User: The target is an XRE family transcriptional regulator from Burkholderia.

Target sequence: MTPFSNALVYYRKRAGLSQTNVAKQLGVAIQYLWKLERAIKPPPSTEQIERIAAVLGMTEADIASLLEAALDSQRRVRLPDDLHSDTLRLINRLVRASTRLNVDEVTMLDELVTRLDR

Starting minibinder: NAVDERLTAKAQALAVLIAQNGLHEFAAEVFRESLIFLADRRQEAKDEGKTPGEIDAFVESYVNGFLQEAYEEFLRRLQ

Model: Every structure and binding outcome discussed here is a computational prediction, not a measurement.

User: What does the binder mutation E33M do in the first round?

Model: It is predicted to bind far worse. E33, on binder helix 2, rests against target W34, and with methionine the binder has no reliable placement. Methionine could also cover a ring, so glutamate's charge may matter, though this contact doesn't show why.

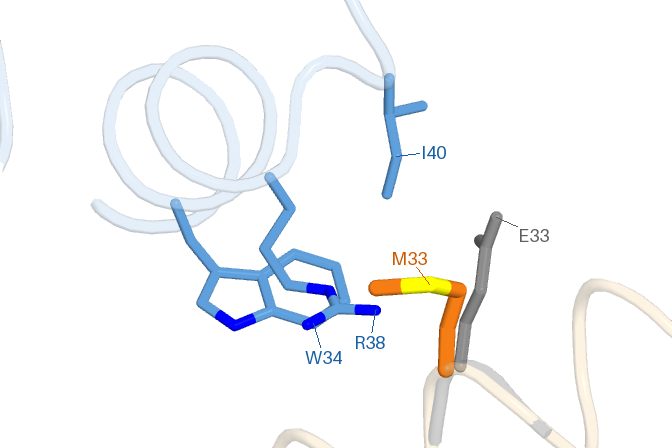
E33M overlaid on the earlier pose, with the old side chain gray, the new one orange and target W34, R38 and I40 blue. Dashes in these pictures mark polar contacts in a single prediction; some don't hold up in repeat predictions, and the text doesn't count them.

User: What about I36Y, one turn along?

Model: This is expected to hurt badly. The binder's I36 lies against target W34 and R38, whereas the tyrosine variant yields no trustworthy complex. The larger ring may not fit beside those residues.

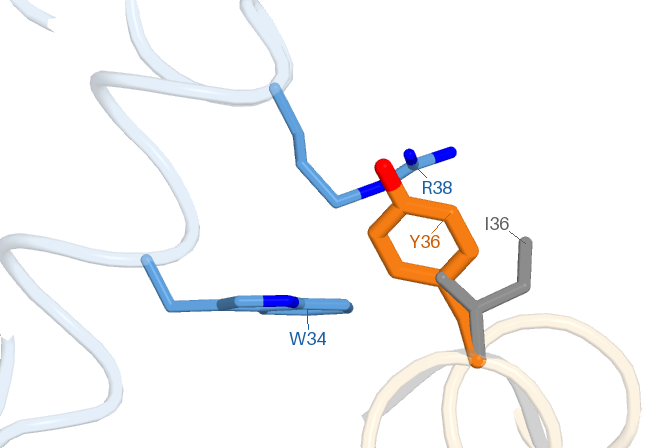
I36Y overlaid on the earlier pose, beside target W34 and R38.

User: And I36F?

Model: It too is predicted to bind far worse, and its docking is uncertain. Phenylalanine lacks tyrosine's hydroxyl, which points to aromatic bulk near target W34 and R38 as the shared problem.

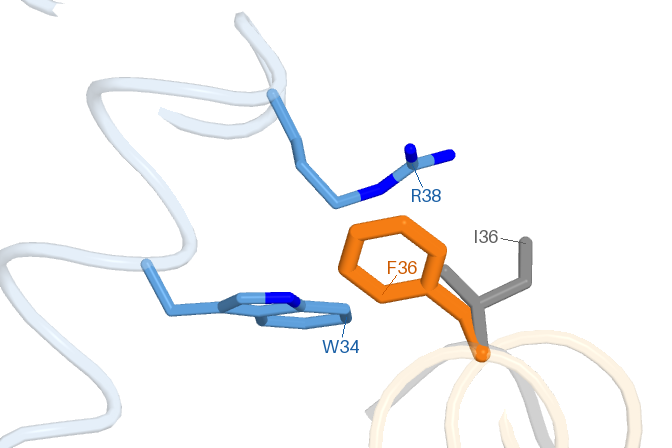
I36F superimposed on the earlier pose, with target W34 and R38.

User: How does E48R fare?

Model: Predicted binding is much worse. E48, further along helix 2, hydrogen-bonds to target S18; with arginine, no dependable pose emerges. Trading a negative acceptor for a long positive donor probably disrupts this polar patch.

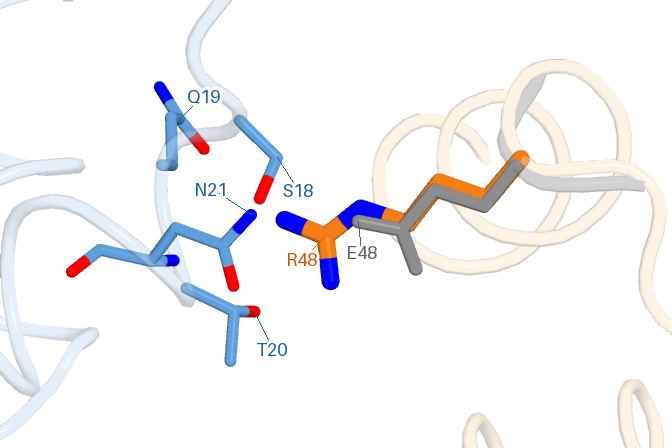
E48R overlaid on the earlier pose, near target S18, Q19, T20 and N21.

User: What happens with Y62Q, on helix 3?

Model: It is predicted to bind better and becomes the baseline. Glutamine touches target I30, as tyrosine does, and the gains appear elsewhere. Binder D40 forms a salt bridge with target R38, while binder E44 and E69 gain hydrogen bonds to target S18 and Q31, respectively. A slimmer side chain may let both helices settle more snugly.

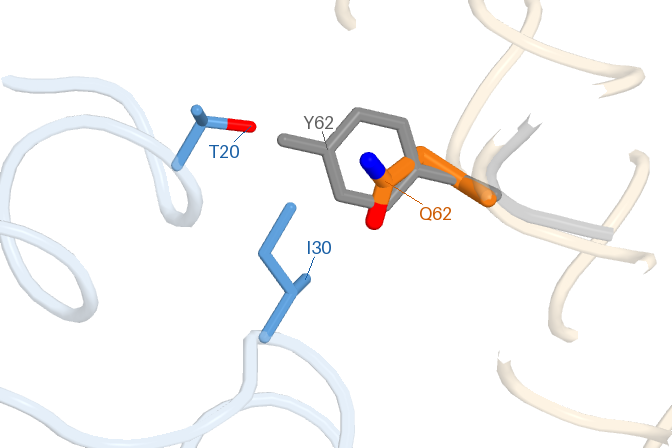
Y62Q beside target T20 and I30.

User: On that baseline, what does E44D do?

Model: Predicted binding is about the same, so the baseline keeps E44. This helix 2 glutamate hydrogen-bonds to target S18 and T20 and to the backbone of Q19 and T20. The shorter aspartate only grazes Q19, and binder D40 loses its salt bridge to target R38. The contacts don't explain why these losses cost so little.

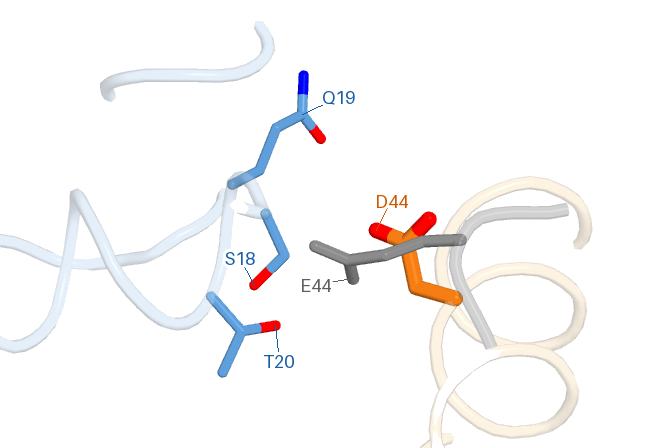
E44D with target S18, Q19 and T20.

User: And E44S?

Model: Serine is expected to hurt greatly. Glutamate's network with target S18, Q19 and T20 gives way to an uncertain placement. Since aspartate is tolerated, negative charge may count for more than exact reach, plausibly because backbone NH groups at the start of a target helix attract a carboxylate.

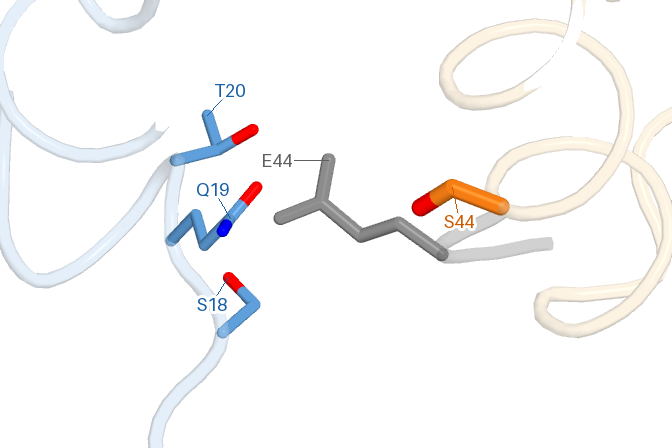
E44S near target S18, Q19 and T20.

User: What about L17R, on helix 1?

Model: It is expected to make little difference and is not carried forward. Neither leucine nor arginine has a lasting contact with the target, which probably explains the indifference.

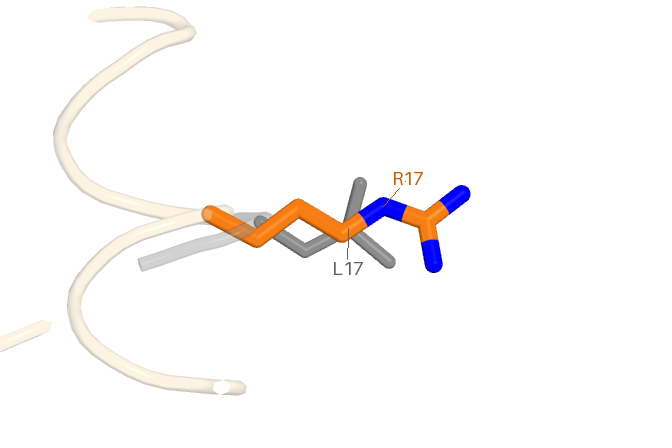
L17R, with no target residue close enough to draw.

User: Back on helix 2, how does F37S do?

Model: The variant is predicted to bind far worse. The binder's F37 nestles against target I30, Q31 and W34, and with serine no convincing complex forms. A small polar group presumably leaves that largely nonpolar surface uncovered.

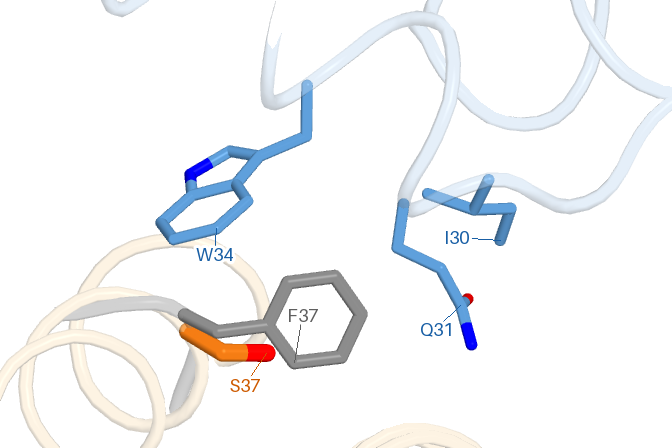
F37S overlaid on the earlier pose, against target I30, Q31 and W34.

User: What does D40R change?

Model: It is expected to hurt severely. The binder's D40, on helix 2, touches and hydrogen-bonds to target W34 and pairs with R38. With arginine, the binder adopts a different pose, where the new residue merely brushes target R14, A15 and G16. Repulsion from R38 likely disfavors the original site.

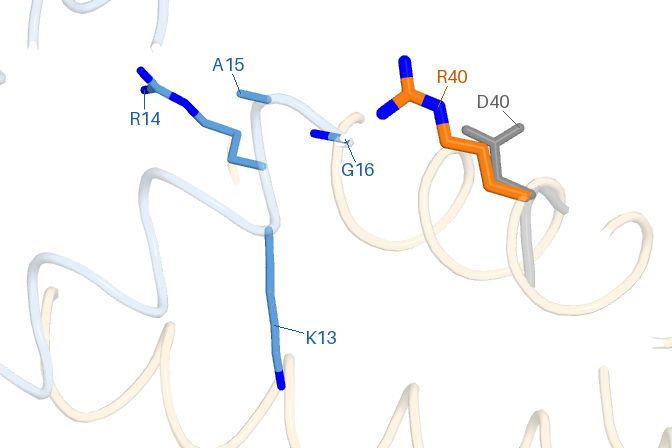
D40R with the old binder overlaid on the new pose, near target K13, R14, A15 and G16.

User: How about F37V?

Model: Binding is predicted to be far worse, with no well-defined pose. Valine is hydrophobic, but probably too short to span target I30, Q31 and W34 as the ring does.

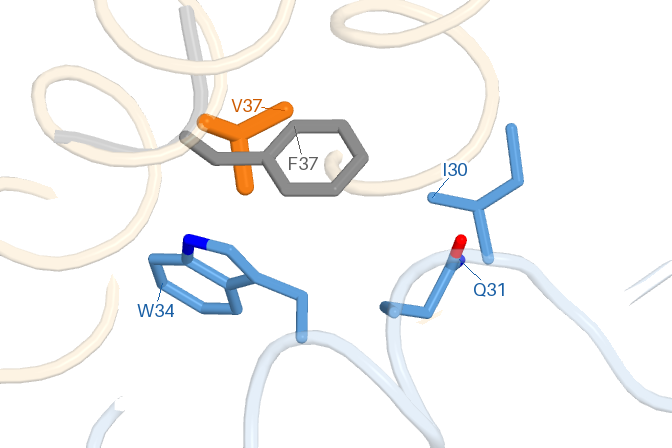
F37V superimposed on the earlier pose, with target I30, Q31 and W34.

User: And F37I?

Model: Isoleucine is also expected to hurt badly, again leaving the docking unresolved. Taken with serine and valine, this suggests that the patch around target W34 needs phenylalanine's size and flat aromatic face, beyond simple hydrophobicity.

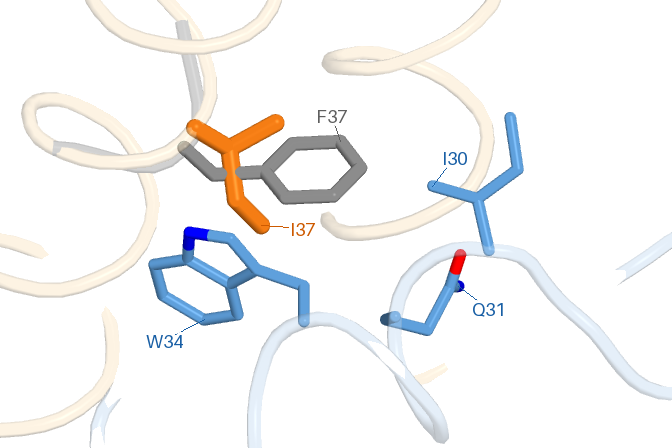
F37I overlaid on the earlier pose, beside target I30, Q31 and W34.

User: What does the round with Q62W show?

Model: It is predicted to bind worse than the baseline. Tryptophan keeps the contact with target I30, but binder E44 loses its hydrogen bond to the backbone of target Q19. Bulk on helix 3 may shift the neighboring helix, consistent with glutamine also outranking tyrosine.

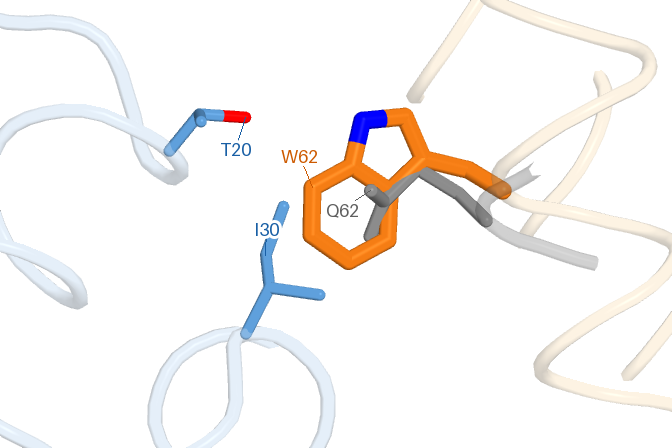
Q62W beside target T20 and I30.

User: And E69D, also on helix 3?

Model: Predicted binding is essentially unchanged, and E69 stays. Both acids hydrogen-bond to target Q31, so this contact seems to tolerate a shorter side chain.

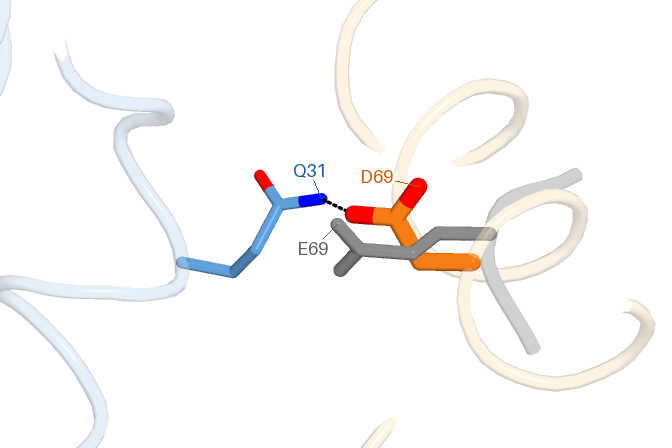
E69D with target Q31.

User: What about E44H?

Model: That mutation is predicted to make binding much worse. Where glutamate holds target S18, Q19 and T20, histidine gives no reliable arrangement. Its mostly neutral ring is probably a poor substitute for a carboxylate.

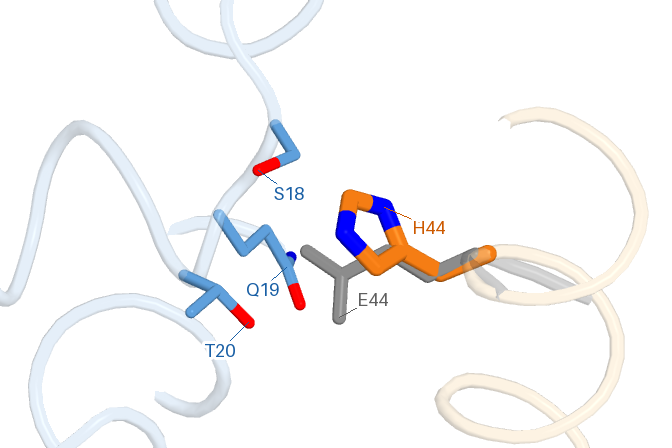
E44H overlaid on the earlier pose, near target S18, Q19 and T20.

User: How does I36A fare?

Model: It is expected to help, and joins Y62Q in the baseline. Alanine still touches target W34. Binder F66 gains contact with target K35, although binder E44 loses its hydrogen bond to target S18. Given the results for both aromatic replacements, a small residue here may allow a closer fit, and alanine also favors a helix.

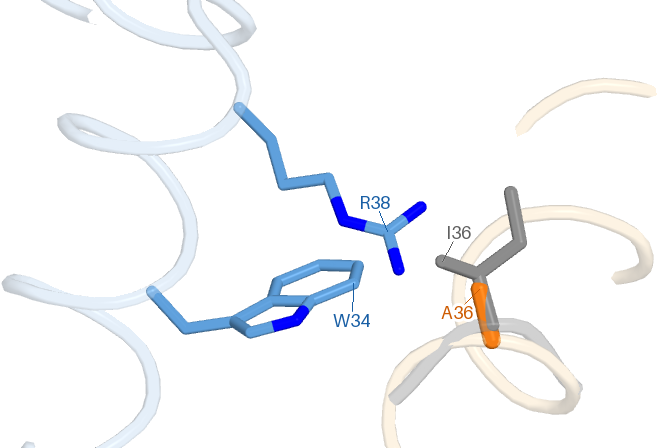
I36A beside target W34 and R38.

User: From there, what does Q62L do?

Model: The leucine variant is predicted to bind worse, so glutamine stays. Both touch target I30, but binder F58 moves from I30 to target T20. Binder E44 regains its bond to target S18 and binder E69 leans against target Q31, apparently without compensating. Glutamine's polarity or flexibility may matter as well as its size.

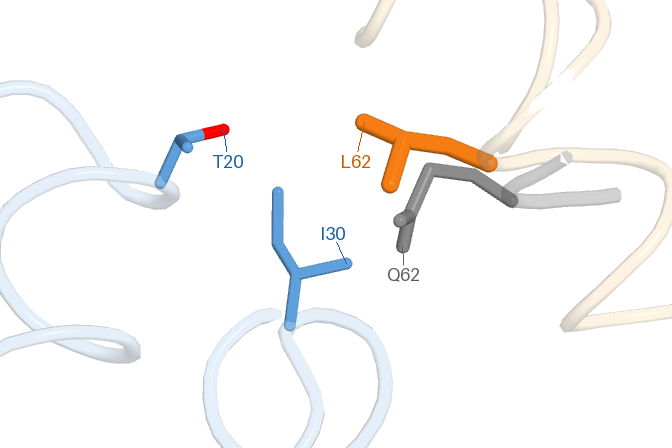
Q62L with target T20 and I30.

User: And E44A?

Model: It is expected to hurt greatly. Alanine's side chain cannot make glutamate's hydrogen bonds to target T20 and the backbone of Q19 and T20, and the placement becomes uncertain. As with serine and histidine, losing the acid is the likely cause.

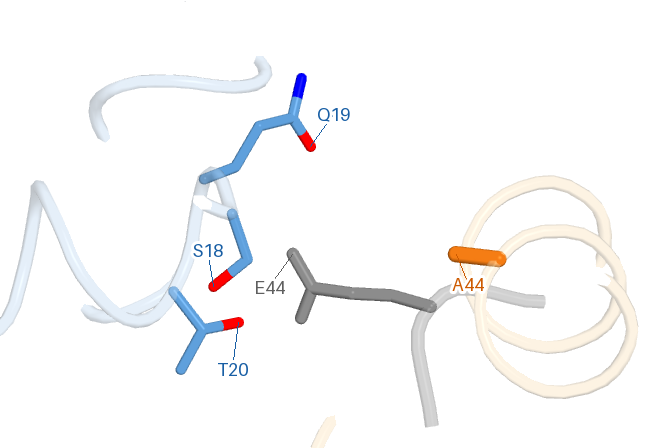
E44A overlaid on the earlier pose, near target S18, Q19 and T20.

User: Which design ranks highest overall?

Model: I36A+Y62Q, which has a confidently modelled interface and is predicted to bind far better than the start.

Its sequence: NAVDERLTAKAQALAVLIAQNGLHEFAAEVFRESLAFLADRRQEAKDEGKTPGEIDAFVESQVNGFLQEAYEEFLRRLQ

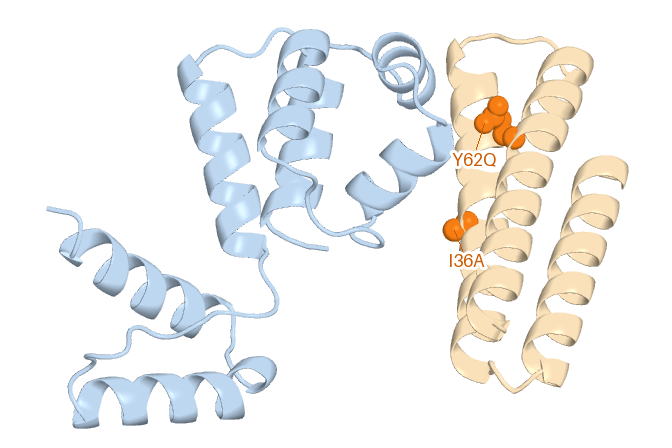
The final complex, with the target pale blue, the binder pale orange and the I36A+Y62Q side chains as orange spheres.

User: What does this target want from a binder?

Model: The predictions favor an interface built on binder helices 2 and 3. At its center, binder F37 covers target I30, Q31 and W34, flanked by binder F58 on target I30 and binder F66 on target Q31, W34 and K35. Acids surround this core: binder E33 against target W34 and I40, D40 facing target W34 and R38, E44 at target S18 to T20, and E48 at target S18. Binder R41 hydrogen-bonds to target Q19, though like F58 and F66 it is untested by mutation.

Elsewhere on the binder, the predictions favor a small alanine at 36 and glutamine at 62, and accept either acid at 44 and at 69, which faces target Q31. They disfavor aromatics at 36, aromatics or leucine at 62, small or branched residues at 37, methionine at 33, arginine at 40 or 48, and removing the negative charge at 44.